The target is a DUF4864 domain-containing protein from a Rhodospirillales bacterium, possibly just one domain of it. Its binding site spans a sheet of strands and the neighbouring helices and loops.

Target sequence: MKGLVPLITLIVSLFGPRVADATTLQPTELDRDDRFTIEYVVRAQLMAFREDDAERAFAYVTPHIRHRFHTAEAFVRMVRDRYPPVYRPGSVEFAEIRLTNDGALQTVFIVGPNDIAVMAHFLLQRQASGDWRIAGCSLQESDARAA

The starting binder, a 68-residue minibinder, meets this site with its N-terminal loop and first helix: SRIRQEPIGGDPQDPESQRVLRVFFQHLLEQGDREGVEALRERVREAAREAEPTPSLLRLIREFDAAD

This is the structural model for those sequences.
Amino acid sequence: MKGLVPLITLIVSLFGPRVADATTLQPTELDRDDRFTIEYVVRAQLMAFREDDAERAFAYVTPHIRHRFHTAEAFVRMVRDRYPPVYRPGSVEFAEIRLTNDGALQTVFIVGPNDIAVMAHFLLQRQASGDWRIAGCSLQESDARAA
Amino acid sequence: SRIRQEPIGGDPQDPESQRVLRVFFQHLLEQGDREGVEALRERVREAAREAEPTPSLLRLIREFDAAD
């Protein structure tokens, strides 16, 4: 029964701290390459929504988000229904990136359908590979004209 | 604002989603967005009503309720 040693080693590798923990991968500061990559990822996802490229839009999220939605279609449907300015971004203006305790928060000003303006905050988390992936998005403060 | 969207963060019962929710909760507090803060409090409370809350979810609710 000499084959059990390789299985034990494999189990340790599979069960250990292999699960990416954004806090343990969190840089203490963002360099120029990080900032470029973060903006690229957010811009690429917004373009993918505009182009109805669900698979590409879904490729930019964290594994956790992928597991929650299972399919690109389900993910895009949620974005379409809950985040219309992100689903159909008109004008887009990138603003600051702020390092948080658990990732980087990229602020983006978006004008969406019906001239609804929002300030979107995309949370990105650095992956074990060094890539940045979108872990969440919050829309705040709308300049939509009420009068 | 009439356009208020909850963060895309996954299931409040899941610890990874909870980390994302903490980031946005802190951000909303720092911005003085009281409506957003209360919406996020209600989201985590609602998760505890919809299914048996995990111990980590109960801790998250207490954290959010205690914050000013």
């Amino acid at each position: 029964m000499k084959g059990l040693v390789p299985l034990i080693t494999l189990i340790v590798s599979l069960f250990g701290p292999r699960v990416a923990d954004a806090t343990t991968l969190q840089p203490t500061e963002l360099d120029r390459d990080d900032r470029f990559t973060i903006e690229y990822v957010v811009r690429a996802q917004l373009m993918a929504f505009r182009e109805d490229d669900a698979e590409r839009a879904f490729a930019y999220v964290t594994p956790h988000i992928r597991h929650r939605f299972h399919t690109a279609e389900a993910f895009v449907r949620m974005v379409r229904d809950r985040y219309p300015p992100v689903y159909r971004p008109g004008s887009v203006e990138f603003a600051e990136i702020r390092l948080t305790n658990d990732g980087a928060l990229q602020t983006v000003f978006i004008v969406g359908p019906n001239d609804i303006a929002v300030m979107a905050h995309f949370l990105l988390q650095r992956q074990a590979s060094g890539d940045w992936r979108i872990a969440g998005c919050s829309l705040q403060e709308s300049d939509a004209r009420a009068a | 604002s009439r356009i208020r969207q909850e963060p895309i963060g996954g299931d409040p019962q899941d610890p990874e989603s909870q980390r994302v929710l903490r980031v946005f909760f802190q951000h909303l507090l720092e911005q003085g967005d009281r409506e957003g803060v209360e919406a996020l409090r209600e989201r985590v409370r609602e998760a505890a009503r919809e299914a048996e809350p995990t111990p980590s979810l109960l801790r998250l609710i207490r954290e959010f309720d205690a914050a000013d």

All structures and binding outcomes here come from computation, not measurement. Mutations are always in the binder, and target residues are marked as such. Each design is built on, and compared with, the best design so far.

Problem 1. Are L28A and Q31E predicted to impair binding?

Solution. No, predicted binding improves. In the first helix, L28 only grazes target Q140, and A28 has no lasting contact. Q31 has no steady partner, whereas E31 forms a salt bridge with target R98. That charge pairing plausibly outweighs the loss of H27's hydrogen bond to target H121. Both mutations are kept.

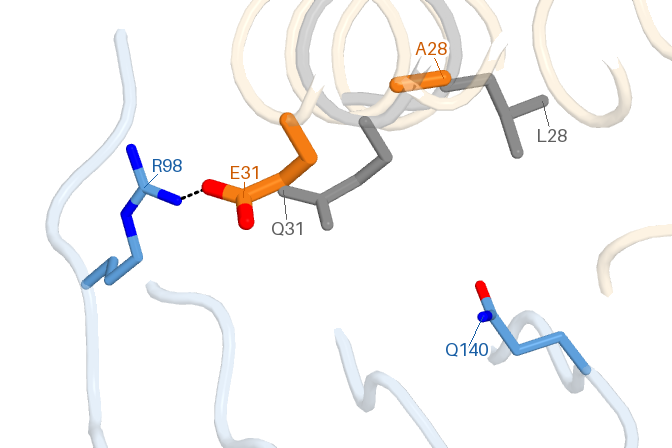
Q31E and L28A with target R98 and Q140, with old side chains gray, new ones orange and target residues blue. Only one of the repeated predictions is pictured each time, with dashes for its possible hydrogen bonds; the description keeps to bonds found in a majority of the models.

Problem 2. Is it true that R2F, Q5Y and E6F would leave predicted binding unaffected?

Solution. No, predicted binding rises. In the loop, F2 brushes target residues 140 to 143, Y5 contacts target Y83 more loosely than Q5 does, and F6 retains a backbone hydrogen bond to it. These contacts do not explain the gain. All three mutations are kept.

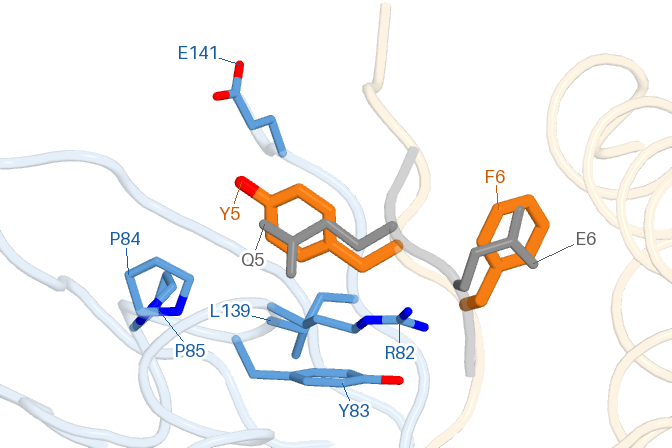
Q5Y and E6F with target R82, Y83, L139 and E141.

Problem 3. Assume F6D and I8L are introduced. Is binding predicted to drop?

Solution. No, it is predicted to stay about level. D6 adds a salt bridge with target R82, and L8 extends its packing from target G136 to I65, M78, Y83 and C137. However, I3 stops packing against target E141, so gains and losses may cancel. Neither mutation is kept.

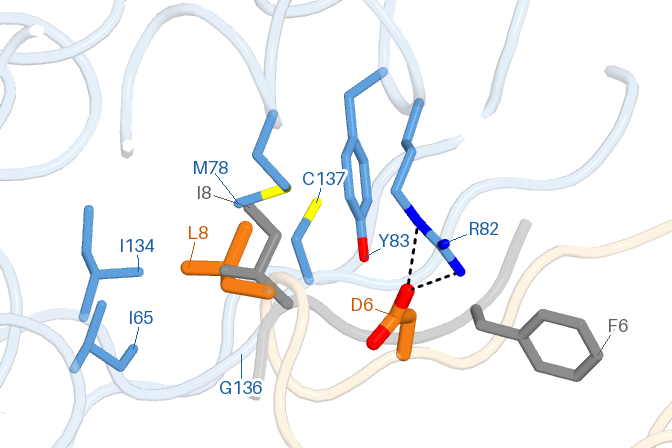
I8L and F6D with target I65, M78, R82, Y83 and C137.

Problem 4. Is the R19E, E30K variant a stronger predicted binder than the best design so far?

Solution. No, it is predicted to be far weaker, with no reliable bound arrangement. In the first helix, R19 pairs with target D102 and E30 with target R98. Reversing both charges presumably turns attraction into repulsion. The pair is discarded.

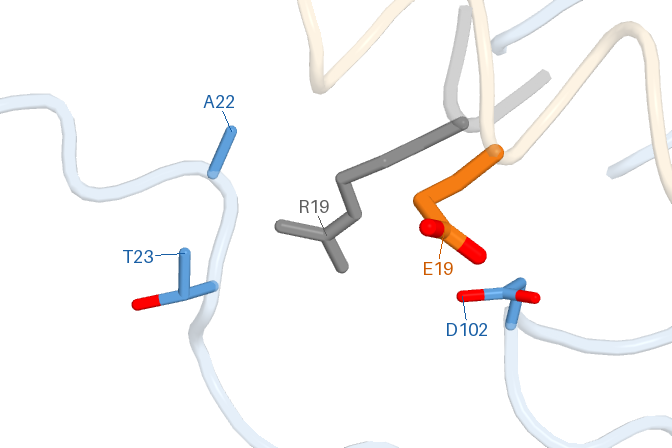
R19E with target A22, T23 and D102.

Problem 5. True or false: F2S and E30D would cost the binder some predicted binding.

Solution. False; it gains predicted binding. The small, polar S2 hydrogen-bonds to the backbone of target E141, which F2 merely brushes. R4 gains a hydrogen bond to target Q140, and Y5 packs against target Y83. A better-seated loop may outweigh the shorter D30's loss of the bridge to target R98. Both mutations are kept.

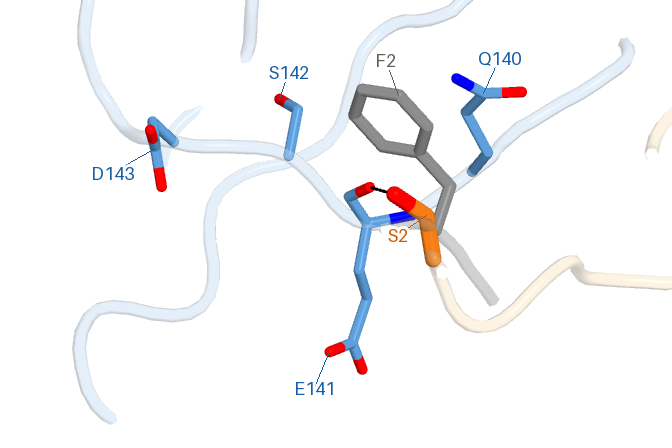
F2S with target Q140, E141, S142 and D143.

Problem 6. Do I3M, D11N and D30E reduce predicted binding?

Solution. Yes, they reduce it. M3 preserves the packing and backbone pairing of I3 with target E141, and E30 restores the bridge to target R98. Neutral N11, however, gives up the loop's salt bridge with target R68, a possible cause of the drop. None is kept.

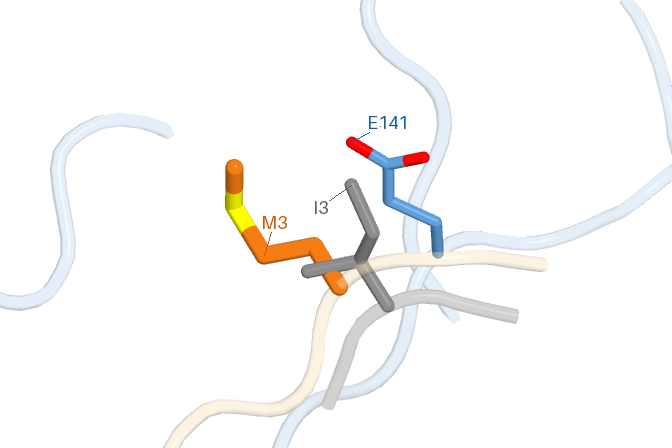
I3M with target E141.

Problem 7. Are R4Q and P7F predicted to impair binding?

Solution. Yes, predicted binding is impaired. Q4 still lies against target Q140 but lacks R4's hydrogen bond. Unlike the lightly touching P7, F7 packs against target G136 and takes over I8's backbone pairing with target C137, suggesting that the loop slips out of register. Both are discarded.

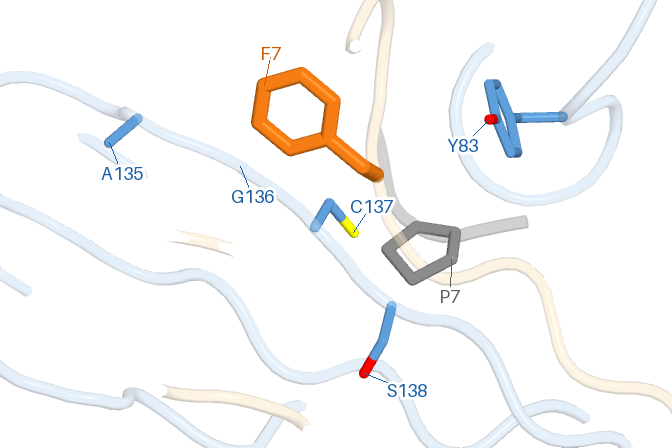
P7F with target Y83, G136, C137 and S138.

Problem 8. Is it true that G9L and F24H would leave predicted binding unaffected?

Solution. No, predicted binding drops sharply. H24 hydrogen-bonds to the backbone of target H121 and S138 but loses F24's packing against target L105 and H121. A polar ring probably suits this patch poorly. L9 presses against target G136, where G9 makes only light contacts nearby, and residues 2 to 4 lose contacts. Neither is kept.

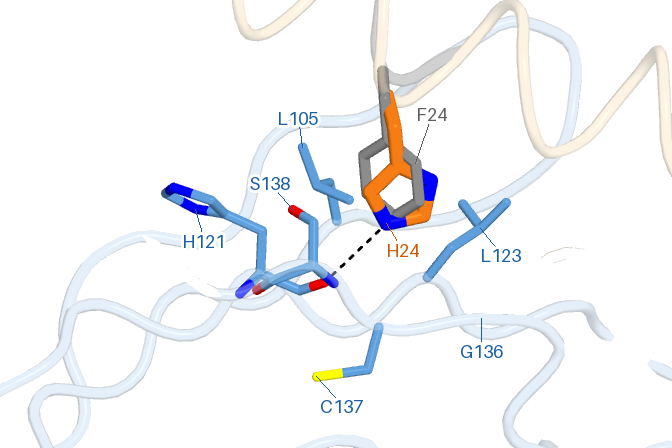
F24H with target L105, H121, G136, C137 and S138.

Problem 9. Assume I3S and G9Y are introduced. Is binding predicted to drop?

Solution. Yes, it is predicted to drop. Y9 reaches into a hydrophobic patch including target I65, F75 and M78. But S3 loses I3's packing and backbone pairing with target E141, and S2 and R4 lose hydrogen bonds. Filling the patch apparently does not make up for disturbing the N-terminus. Both are discarded.

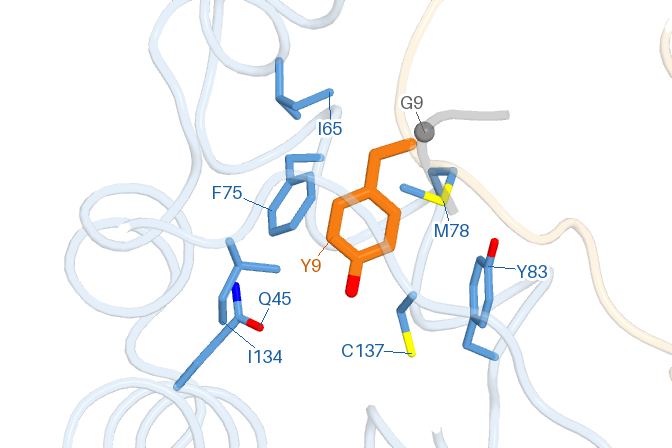
G9Y with target I65, F75, M78, Y83 and C137.

Problem 10. Is the S2N, P7V, H27Y variant a stronger predicted binder than the best design so far?

Solution. No, it is predicted to be weaker. Y27 keeps H27's contacts with target L105 and H121 and also reaches target R98, while V7 gains a backbone hydrogen bond to target Y83. Yet N2 loses the hydrogen bond to target E141, and I3, R4 and Y5 lose packing, which hints at a loosened loop. None is kept.

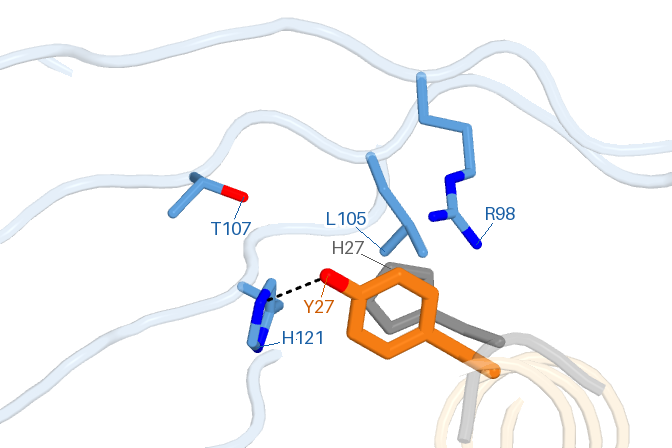
H27Y with target R98, L105 and H121.

Problem 11. True or false: R4L and E16K would cost the binder some predicted binding.

Solution. True, much predicted binding is lost. K16 rests against target H64 as E16 does, but nonpolar L4 cannot replace R4's hydrogen bond to target Q140. Backbone pairing of I3 with target E141 and I8 with target C137 also disappears, suggesting that R4 helps align the loop. Both are discarded.

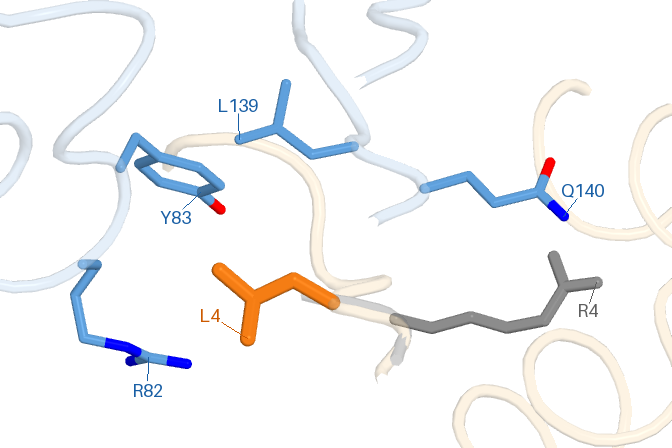
R4L with target Y83, L139 and Q140.

Problem 12. Do R4V and F24M reduce predicted binding?

Solution. Yes, predicted binding falls steeply, and the binder cannot be placed with confidence. Valine removes the group that hydrogen-bonds to target Q140, and flexible methionine replaces the flat ring lying across target L105, H121 and residues 136 to 138. Either could be responsible. Neither is kept.

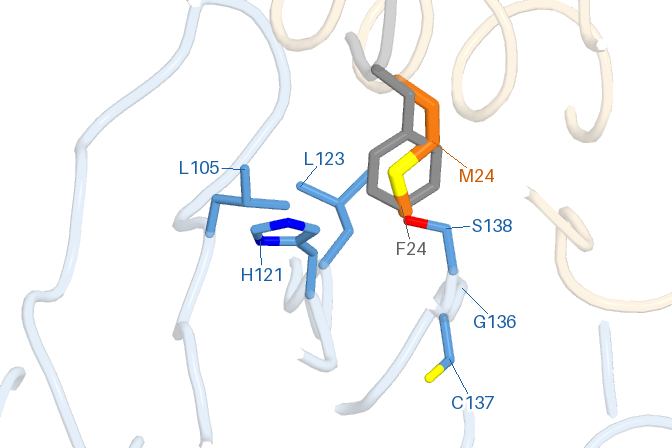
F24M with target L105, H121, G136, C137 and S138.

Problem 13. Are F6L, V23L and D30H predicted to impair binding?

Solution. Yes, predicted binding is severely impaired, with no dependable model of the complex. F6 bonds to target Y83 through its backbone, and D30 has no steady partner. V23 nestles among target T100, D102, L105 and L123, so a longer leucine might crowd the helix, though its effect is not isolated. All are discarded.

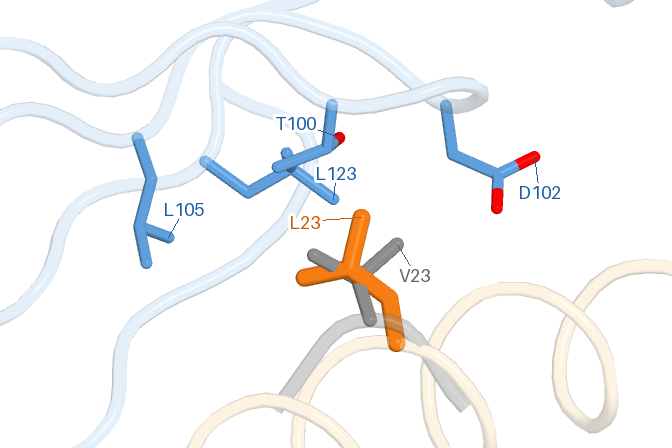
V23L with target T100, D102, L105 and L123.

Problem 14. Is it true that S17G and L58E would leave predicted binding unaffected?

Solution. No, predicted binding rises. Like S17 in the first helix, G17 only grazes target H64, and position 58 in the third helix makes no lasting contact either way. The benefit may be indirect: Y5 gains a hydrogen bond to target E141, and G9's backbone gains one to target H64 as D14 loses its own. Both mutations are kept.

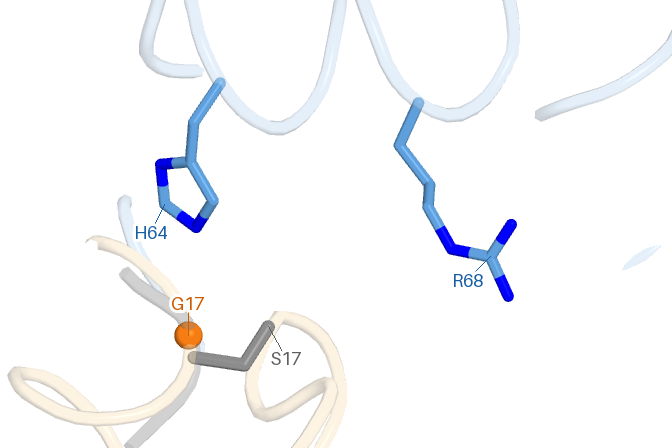
S17G with target H64 and R68.

Problem 15. Assume S2N, G10S and V44L are introduced. Is binding predicted to drop?

Solution. Yes, it is predicted to drop. S2 now hydrogen-bonds to target Q140; N2 loses that bond, and Y5 loses its bond to target E141. S10 merely brushes target R68, and position 44 in the second helix has no steady contact. Asparagine may again fit position 2 poorly. None is kept.

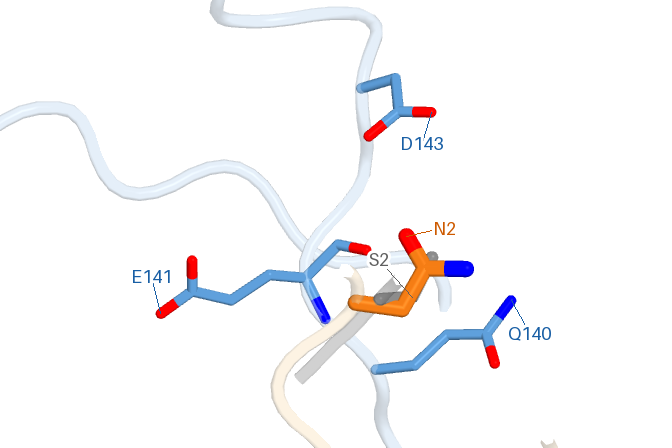
S2N with target Q140, E141 and D143.

Problem 16. Is the I8V, G17H, H27W variant a stronger predicted binder than the best design so far?

Solution. No, it is predicted to be much weaker. V8 abandons I8's backbone pairing with target C137 and shifts toward target R82, while I3 comes off target E141, suggesting another register slip. W27 retains H27's packing but loses its hydrogen bond to target H121. H17, like G17, only skims target H64. All are discarded.

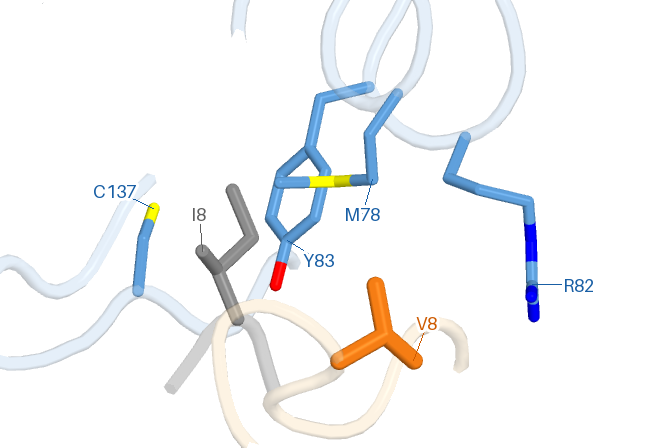
I8V with target M78, R82, Y83 and C137.

Problem 17. True or false: I3H, E16N and R19E would cost the binder some predicted binding.

Solution. True, predicted binding is lost. H3 and N16 preserve the contacts with target E141 and H64, respectively. E19 replaces R19's salt bridge with a negative charge beside target D102, and that repulsion is the likeliest cause. None is kept.

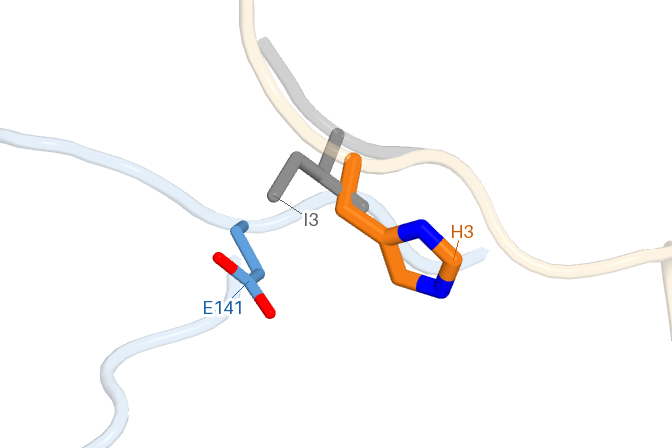
I3H with target E141.

Problem 18. Do I8L and G9S reduce predicted binding?

Solution. Yes, they reduce it. L8 adds packing against target F75, M78 and G136 but loses backbone pairing with target C137. S9 loses G9's backbone hydrogen bond to target H64, and R4, Y5 and R19 also lose polar contacts. Since I8L appears in an earlier design that stays level, the loss of glycine may matter more. Both are discarded.

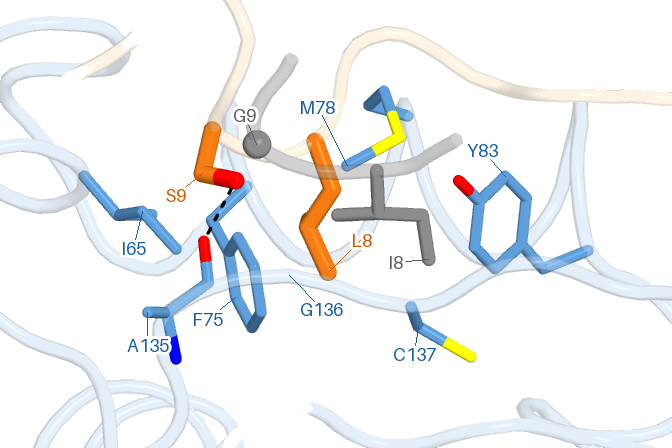
I8L and G9S with target I65, F75, M78, Y83 and C137.

Problem 19. Are I3R and R19H predicted to impair binding?

Solution. Yes, predicted binding is impaired. R3 keeps I3's contacts with target E141. H19 hydrogen-bonds to target D102, but a mostly neutral histidine probably substitutes poorly for arginine's salt bridge. G9 also loses its bond to target H64. Neither is kept.

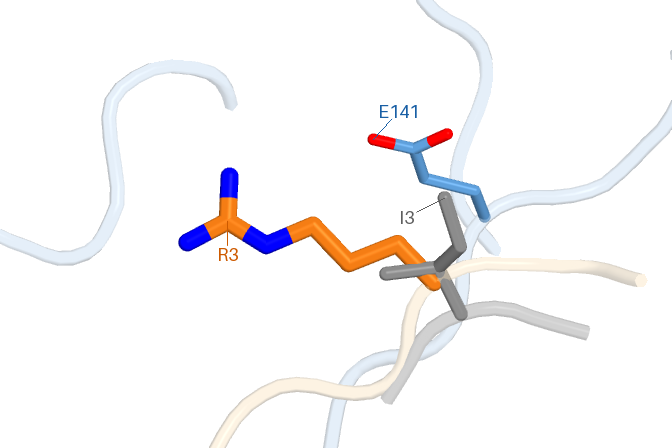
I3R with target E141.

The best design overall comes from Problem 14 and carries R2S, Q5Y, E6F, S17G, L28A, E30D, Q31E and L58E. Its interface is modelled with confidence, and it is predicted to bind far better than the start.

Final sequence: SSIRYFPIGGDPQDPEGQRVLRVFFQHALDEGDREGVEALRERVREAAREAEPTPSLERLIREFDAAD

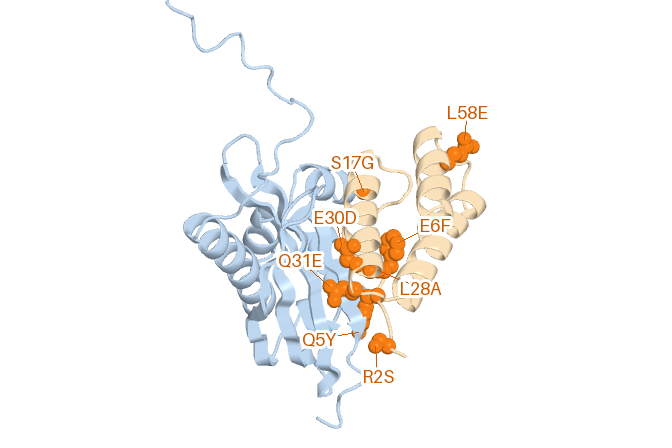
The final complex, with the target pale blue, the binder pale orange and side chains that differ from the start as orange spheres.

Because mutations come in groups, individual preferences remain inferences. The predictions favor a loop held in register along the target's strand, with the backbones of I3, Y5 and I8 paired to target E141, L139 and C137. They favor small, polar S2 and long, hydrogen-bonding R4 at target Q140, aromatic Y5 against target Y83, and glycine at position 9.

On the helix, they favor compact, hydrophobic V20 and V23 near target L123, aromatic F24 over target L105 and H121, and hydrogen-bonding H27 beside it. Complementary charges complete the interface: D11 for target R68, R19 for target D102 and E31 for target R98, with the bridge from position 30 dispensable.

The predictions argue against an acid at position 19, a side chain at 9, replacing R4 or F24, and extra hydrophobic packing that comes at the expense of the loop's hydrogen bonds.